How do you get a small helical protein to hold on to a surface where aromatic rings sit among charged side chains and exposed backbone? The rings invite nonpolar contact, but any polar group covered along the way needs a partner to replace the water it loses. That is the problem posed by this site on an acetyltransferase from Lactobacillaceae. All the structures and outcomes here are model predictions, and none has been tested in an experiment.

The target: MKLEKMSAADYEKYIVGTIKEYALEKEQAGAWNAKDALQLAEEEYQRLLPFGLETKENYFYTFNNEGKTIGYLWFAKSKSQAEDAFIYDFAIDPEFQNKGFGTQAMGKIFIEAHRLGFKNLSLHVFGSNQRAVHVYHKLGFITTDLTMRREL

The starting binder: SYRAEVERLVRRYREARSPEVKRRIARELYKLGGLPFDLYFKRANGRPPRDIEEYLEALRRYARSQ

Predicted structure:
Amino acid sequence: MKLEKMSAADYEKYIVGTIKEYALEKEQAGAWNAKDALQLAEEEYQRLLPFGLETKENYFYTFNNEGKTIGYLWFAKSKSQAEDAFIYDFAIDPEFQNKGFGTQAMGKIFIEAHRLGFKNLSLHVFGSNQRAVHVYHKLGFITTDLTMRREL
Amino acid sequence: SYRAEVERLVRRYREARSPEVKRRIARELYKLGGLPFDLYFKRANGRPPRDIEEYLEALRRYARSQ
Repeated sequence: MKLEKMSAADYEKYIVGTIKEYALEKEQAGAWNAKDALQLAEEEYQRLLPFGLETKENYFYTFNNEGKTIGYLWFAKSKSQAEDAFIYDFAIDPEFQNKGFGTQAMGKIFIEAHRLGFKNLSLHVFGSNQRAVHVYHKLGFITTDLTMRREL
Repeated sequence: SYRAEVERLVRRYREARSPEVKRRIARELYKLGGLPFDLYFKRANGRPPRDIEEYLEALRRYARSQ
């Protein structure tokens, strides 16, 4: 598996699909009307990525295995922790899931973020997602904050 | 501040009794979270929020980290 910077063509394919998916999710959540959803999604992405692929402190990659693109990565400099990279989007395509590629991909992310000068990589996960928490601890993440709740 | 505004709108949402008022406040909460929050949630969970209550609780946690 290799982590490669997105070409302009890769980015266009990625961002068009990503915007469409976001629009559908917001429509299904009841946040947006169906007729407006795509335009609103495009506006949100333009605001976050005003220069697209060239937006500063945003990093876009493909995961490639045996000449095939198997997934995508987008991370950015954290706004709240200046030395941190924060993963916005990390996905392995469905046909390549459950084959150990997710763990391999995370290792490539660690190397690339370190190469760029970041000191830490951060993410958020719900504590109820105990499988993901376990996987992230195994990969060397530590918990920085917890919110705990009890019924009375 | 962002955190303060999130907490204020969540409080107003939960105090509202009218479904129409709740929908209006929910719309503002969706705008306040926006794409950065939705990306944060989806990456953490592999899915979008299931309903407004899950959205509110996750947004409050997100805002504390900002």

The binder's third helix makes most of the contacts, with help from the second and fourth. Each round modifies the best design so far and is compared with it.

We begin by changing binder Tyr55 to Phe. The tyrosine, in the fourth helix, only grazes target Lys26. Predicted affinity after the change is reduced, and the model cannot place the binder with confidence. Only a hydroxyl has gone, and so faint a contact does not explain the result.

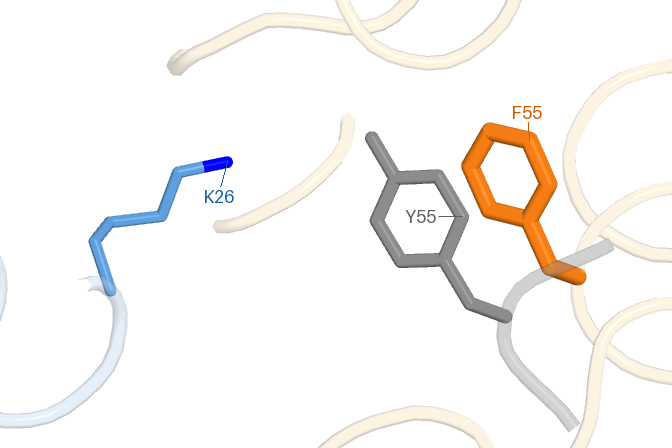
Tyr55 to Phe near target Lys26, with the old side chain in gray, the new one in orange and target residues in blue. Each close-up shows one of several predicted models, with close polar atoms joined by dashes; the discussion ignores those that don't recur across predictions.

The next round changes binder Leu39 to Phe, Ala44 to Thr and Ala58 to Gly. The leucine rests against target Trp74 and Tyr88, Ala44 against target His124 and Val125, and Ala58 against target Phe126. The computed effect is a reduction in binding, with no reliable docked structure. Threonine and glycine both suit helices less well than alanine, but no one change can be blamed.

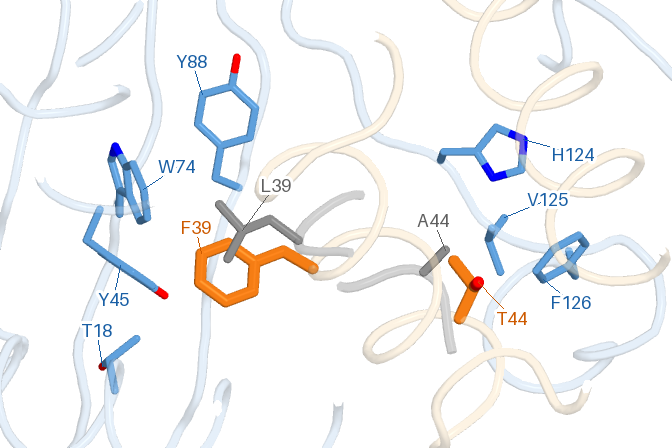
Leu39 to Phe and Ala44 to Thr, with target Trp74, Tyr88, His124 and Val125.

Binder Pro48, a loop residue lying against target Glu25, goes to Ser. The model says this weakens the interaction, and the binder's position becomes uncertain. Proline restricts its backbone, so serine may loosen the loop.

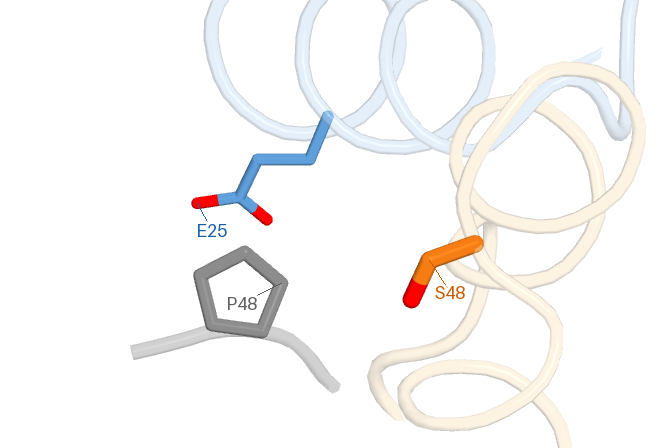
Pro48 to Ser, overlaid on the earlier pose beside target Glu25.

Binder Arg43, in the third helix, brushes target Ile87, Tyr88, Leu123, His124 and Tyr136. Change it to Trp and you get a predicted decline in binding. No dependable arrangement emerges, perhaps because a broad, rigid ring cannot fit where a flexible chain does.

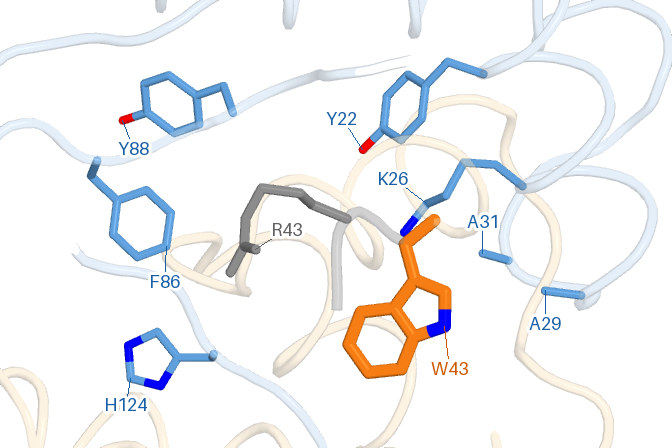
Arg43 to Trp, overlaid on the earlier pose, with target residues including Phe86, Tyr88 and His124.

Next is binder Glu54 to Leu, at a fourth-helix position with no consistent target contact. Modelled affinity is compromised, and the complex is poorly defined. The contacts offer no explanation.

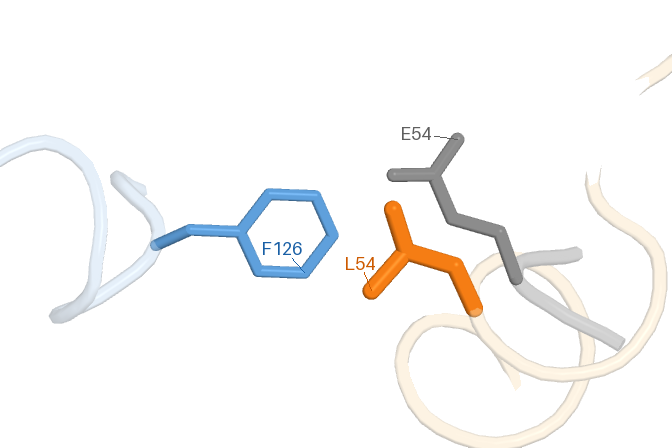
Glu54 to Leu, overlaid on the earlier pose, with target Phe126.

Now binder Leu35 goes to Met, Phe41 to Met and Arg43 to Glu. Leu35 nestles among target Tyr22, Glu44, Tyr45 and Leu48, with its backbone hydrogen-bonded to Tyr22 and Glu44. Phe41 meets target Phe126, and Arg43 has its light contacts around target Tyr88. Expected affinity is reduced, with no trustworthy placement. Reshaping the nonpolar contacts or reversing the charge could each be responsible.

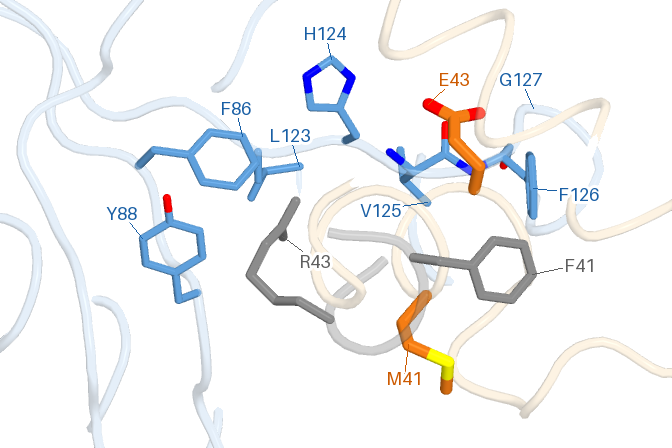
Arg43 to Glu and Phe41 to Met, overlaid on the earlier pose, with target Tyr88, His124 and Phe126.

Binder Leu35 to Val alters that same residue beside target Tyr22 and Tyr45, this time alone. The predicted effect is a reduction in binding, and the docking is again uncertain. Valine is nonpolar too, but shorter and branched closer to the backbone, so the pocket probably cares about shape.

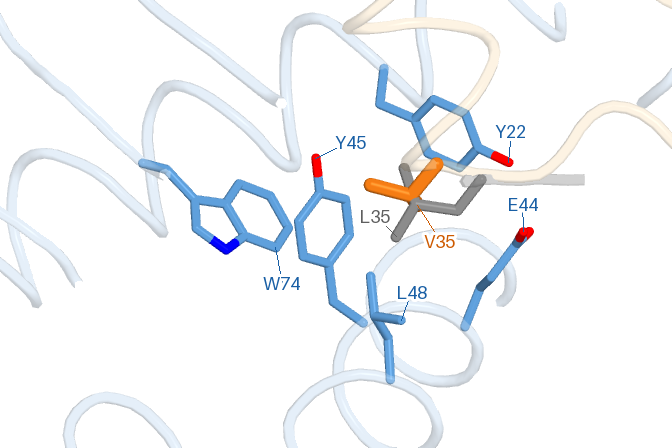
Leu35 to Val, with target Tyr22, Glu44, Tyr45 and Leu48.

Then comes binder Asp38 to Tyr. This third-helix aspartate touches and hydrogen-bonds to target Tyr22, and forms a salt bridge with target Lys26. The change is predicted to strengthen the interaction greatly, and it is carried forward. The new ring lies against target Tyr22 and Glu25, and the whole binder shifts. Binder Tyr30 trades contact with target Ala31 for a backbone hydrogen bond to target Lys26, while binder Arg27 reaches target Gly30. An exposed salt bridge competes with water, so a ring covering more surface may be worth more here, though the shift could also contribute.

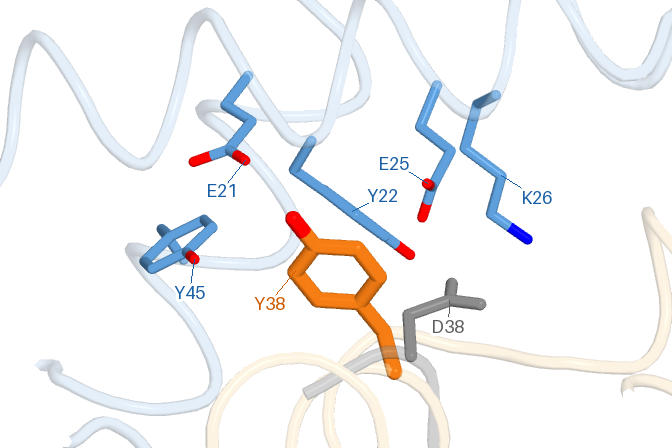
Asp38 to Tyr, with target Tyr22, Glu25 and Lys26.

The following round changes binder Ala44 to Asp, Asn45 to Tyr and Pro48 to Arg. Ala44 now touches target Leu123, and its backbone bonds to target Tyr136. Asn45 lies against target Val125 and Phe126 amid hydrogen bonds to target His124, Phe126 and Asn129, while Pro48 skims target Glu25 and Phe126. Introduce all three and computed binding declines. There are new hydrogen bonds: Asp44 to target His124 and the neighboring backbone, binder Tyr45 to target Ser128, and Arg48 to target Gln28. But the binder moves, and its Arg43 loses a salt bridge to target Glu21, which may help offset the gains.

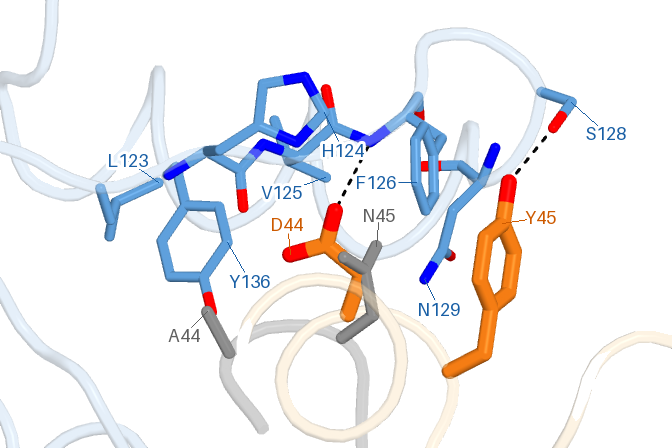
Asn45 to Tyr and Ala44 to Asp, with target His124, Phe126, Ser128 and Asn129.

Binder Arg43 to Met replaces a residue that, in the best design so far, forms salt bridges with target Glu21 and Asp89 and leans on target Tyr88. Predicted affinity is improved, and the change stays. Methionine settles against target Ile87, Phe90 and Leu123, and binder Arg14 no longer sits near the like charge of target Arg149. A slim, flexible, uncharged chain seems to suit this nonpolar recess. That would fit the earlier results with bulky Trp and charged Glu, although those came before Tyr38, and Glu was not tried alone.

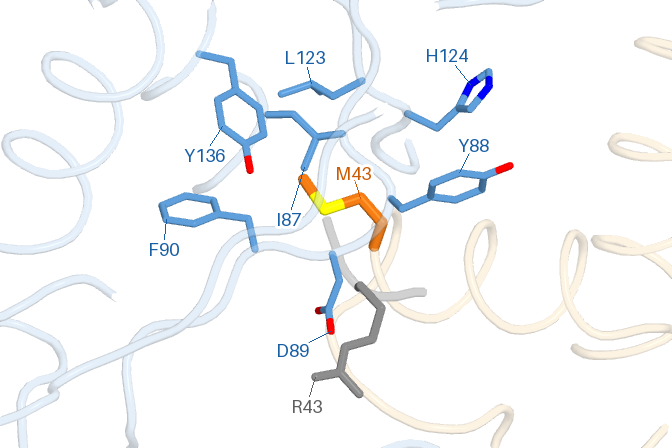
Arg43 to Met, with target Ile87, Asp89, Phe90 and Leu123.

Three third-helix neighbors change next: binder Leu39 to Phe, Tyr40 to Thr and Phe41 to Arg. Leu39 touches target Trp74 and Tyr88, Tyr40 touches target His124 and Phe126, and Phe41 also meets that phenylalanine. Modelled affinity is sharply reduced. Phe39 adds contacts with target Tyr45 and Asp89, and Arg41 gains a salt bridge to target Glu25. However, Thr40 keeps only target His124, and binder Ala44 and Asn45 lose interactions with target Phe126. Thinner cover around that ring is a plausible cause, though the changes cannot be separated.

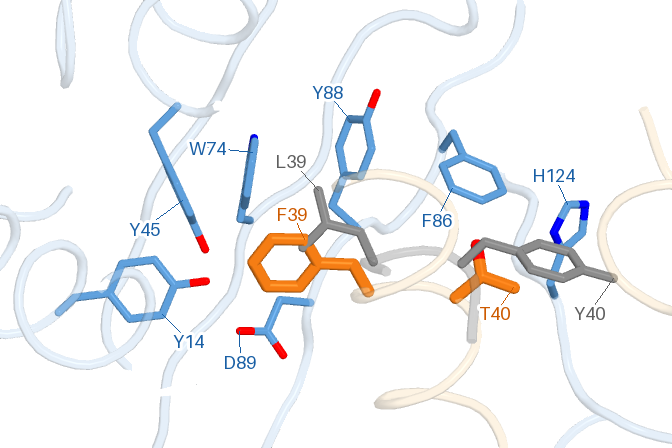
Leu39 to Phe and Tyr40 to Thr, with target Trp74, Tyr88, Phe86 and His124.

Binder Ala44 to Asp and Asn45 to Tyr return, now with Arg61 to Glu. Ala44 lies along target His124, Val125 and Phe126, Asn45 touches target Phe126, and fourth-helix Arg61 grazes target Phe126 and Thr147. The computed effect is an improvement in binding, and all three are kept. Asp44 hydrogen-bonds to the backbone of target Phe126, and Glu61 to that of target Gly127. Binder Tyr45 rests against target Phe126 and Asn129 and bonds to target Ser128, while binder Glu57 gains a salt bridge with target Arg149. Carboxylates are good partners for exposed backbone NH groups, which may be why this loop suits them. Still, the earlier round with Asp44 and Tyr45 differed at binder positions 43, 48 and 61, so the credit belongs to the combination.

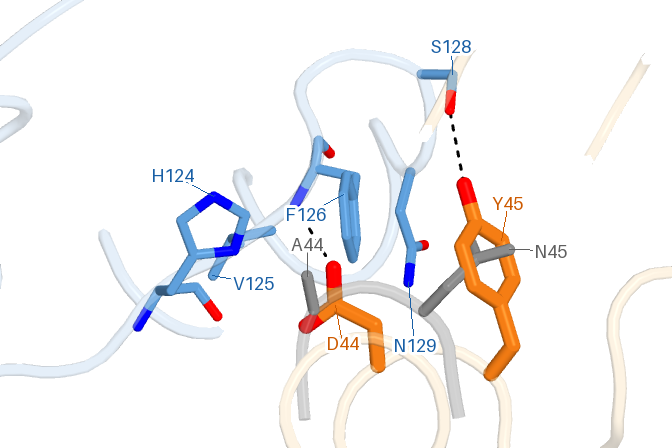
Ala44 to Asp and Asn45 to Tyr, with target Val125, Phe126, Ser128 and Asn129.

Binder Leu35, still seated among target Tyr22, Glu44, Tyr45 and Leu48, goes to His. The prediction is that this weakens the interaction severely. Histidine keeps those neighbors and adds hydrogen bonds to target Glu44 and Tyr45, but the backbone bond to target Tyr22 disappears. The new bonds probably cannot repay the cost of burying a flat, polar ring in a space that suits leucine.

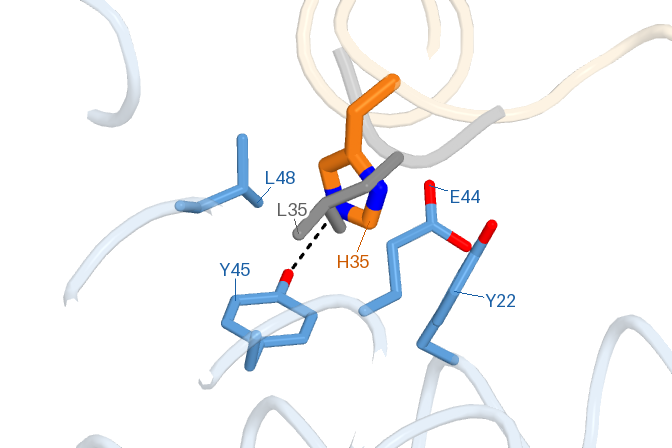
Leu35 to His, with target Tyr22, Glu44, Tyr45 and Leu48.

In the second helix, binder Arg27 makes only glancing contact with target Gly30 and Ala31. Introduce Leu and you get no real shift in predicted binding, so arginine stays. Leucine does settle against target Gly30, but that probably buries too little surface to matter.

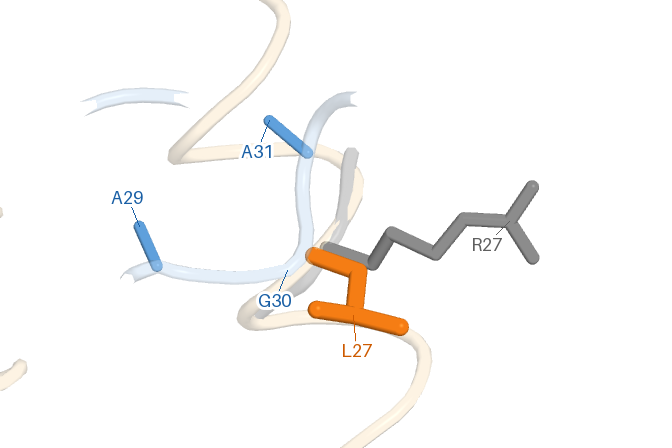
Arg27 to Leu, with target Ala29, Gly30 and Ala31.

Binder Arg64 to Ser shortens a fourth-helix side chain that touches target Thr147. Expected affinity is essentially unaltered, and the change is not kept. Serine preserves the contact and hydrogen-bonds to target Arg149. At this edge of the interface, water may serve about as well as the new partner.

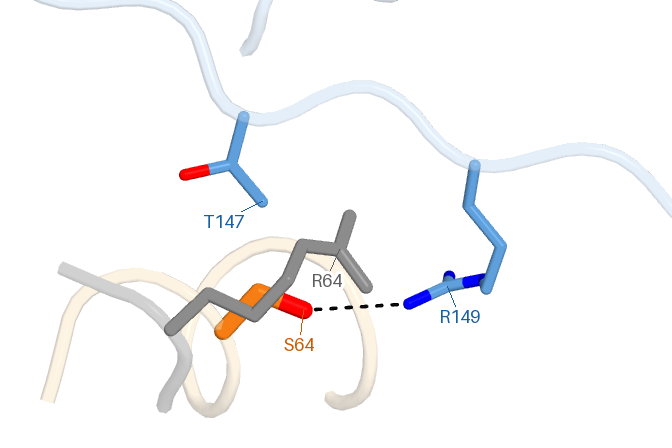
Arg64 to Ser, with target Thr147 and Arg149.

Another round changes binder Tyr30 to Ala, Tyr45 to Gln and Glu61 to Leu. Tyr30 covers target Ala29 and Ala31. The other two both touch target Phe126, with binder Tyr45 hydrogen-bonded to target Ser128 and Glu61 to the backbone of target Gly127. Predicted affinity is greatly reduced. Ala30 loses target Ala29, Gln45 merely brushes target Asn129, and Leu61 keeps the ring contact without the hydrogen bond. Binder Phe37 also leaves target Phe126. A looser hold on that loop is a likely reason, though the loss of Tyr30 may share the blame.

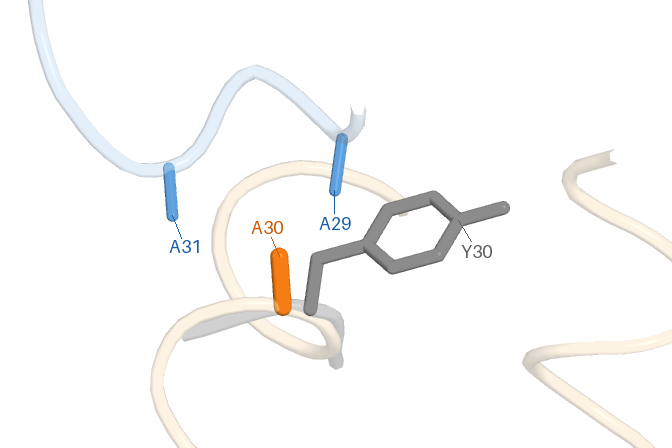
Tyr30 to Ala, with target Ala29 and Ala31.

The best design overall carries Asp38 to Tyr, Arg43 to Met, Ala44 to Asp, Asn45 to Tyr and Arg61 to Glu. It is predicted to bind far better than the starting design, and its interface is modelled with confidence.

Its sequence: SYRAEVERLVRRYREARSPEVKRRIARELYKLGGLPFYLYFKMDYGRPPRDIEEYLEALREYARSQ

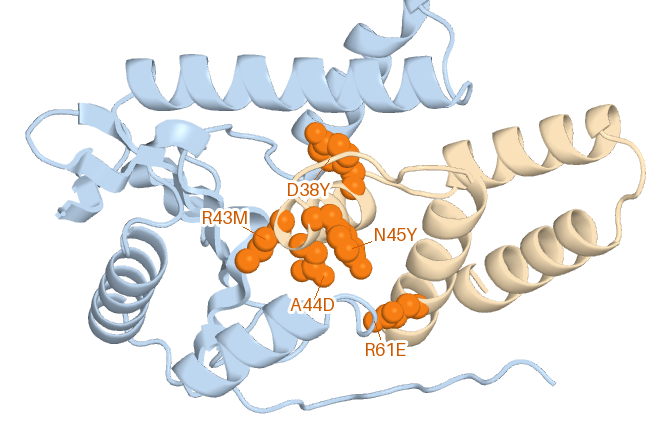
The whole final complex, with the target in pale blue, the binder in pale orange and the side chains that differ from the start as orange spheres.

So what does this target want? The predictions favor a third helix with well-fitted side chains: leucine at binder position 35 in the pocket by target Tyr22 and Tyr45, tyrosine at 38 against target Tyr22 and Glu25, and methionine at 43 against target Ile87, Phe90 and Leu123. Binder Leu39 meets target Trp74 and Tyr88, and binder Lys42 supplies a positive charge for target Glu21 and Asp89.

They also favor surrounding target Phe126 with the rings of binder Phe37, Tyr40, Phe41 and Tyr45, while binder Asp44 and Glu61 bond to the loop's backbone, although that support comes from grouped changes. Binder positions 27 and 64 look tolerant. The things to avoid are a shorter or polar residue at binder position 35, a bulky ring or a charge at 43, replacing Pro48, and giving up nonpolar fit just to add a hydrogen bond or salt bridge.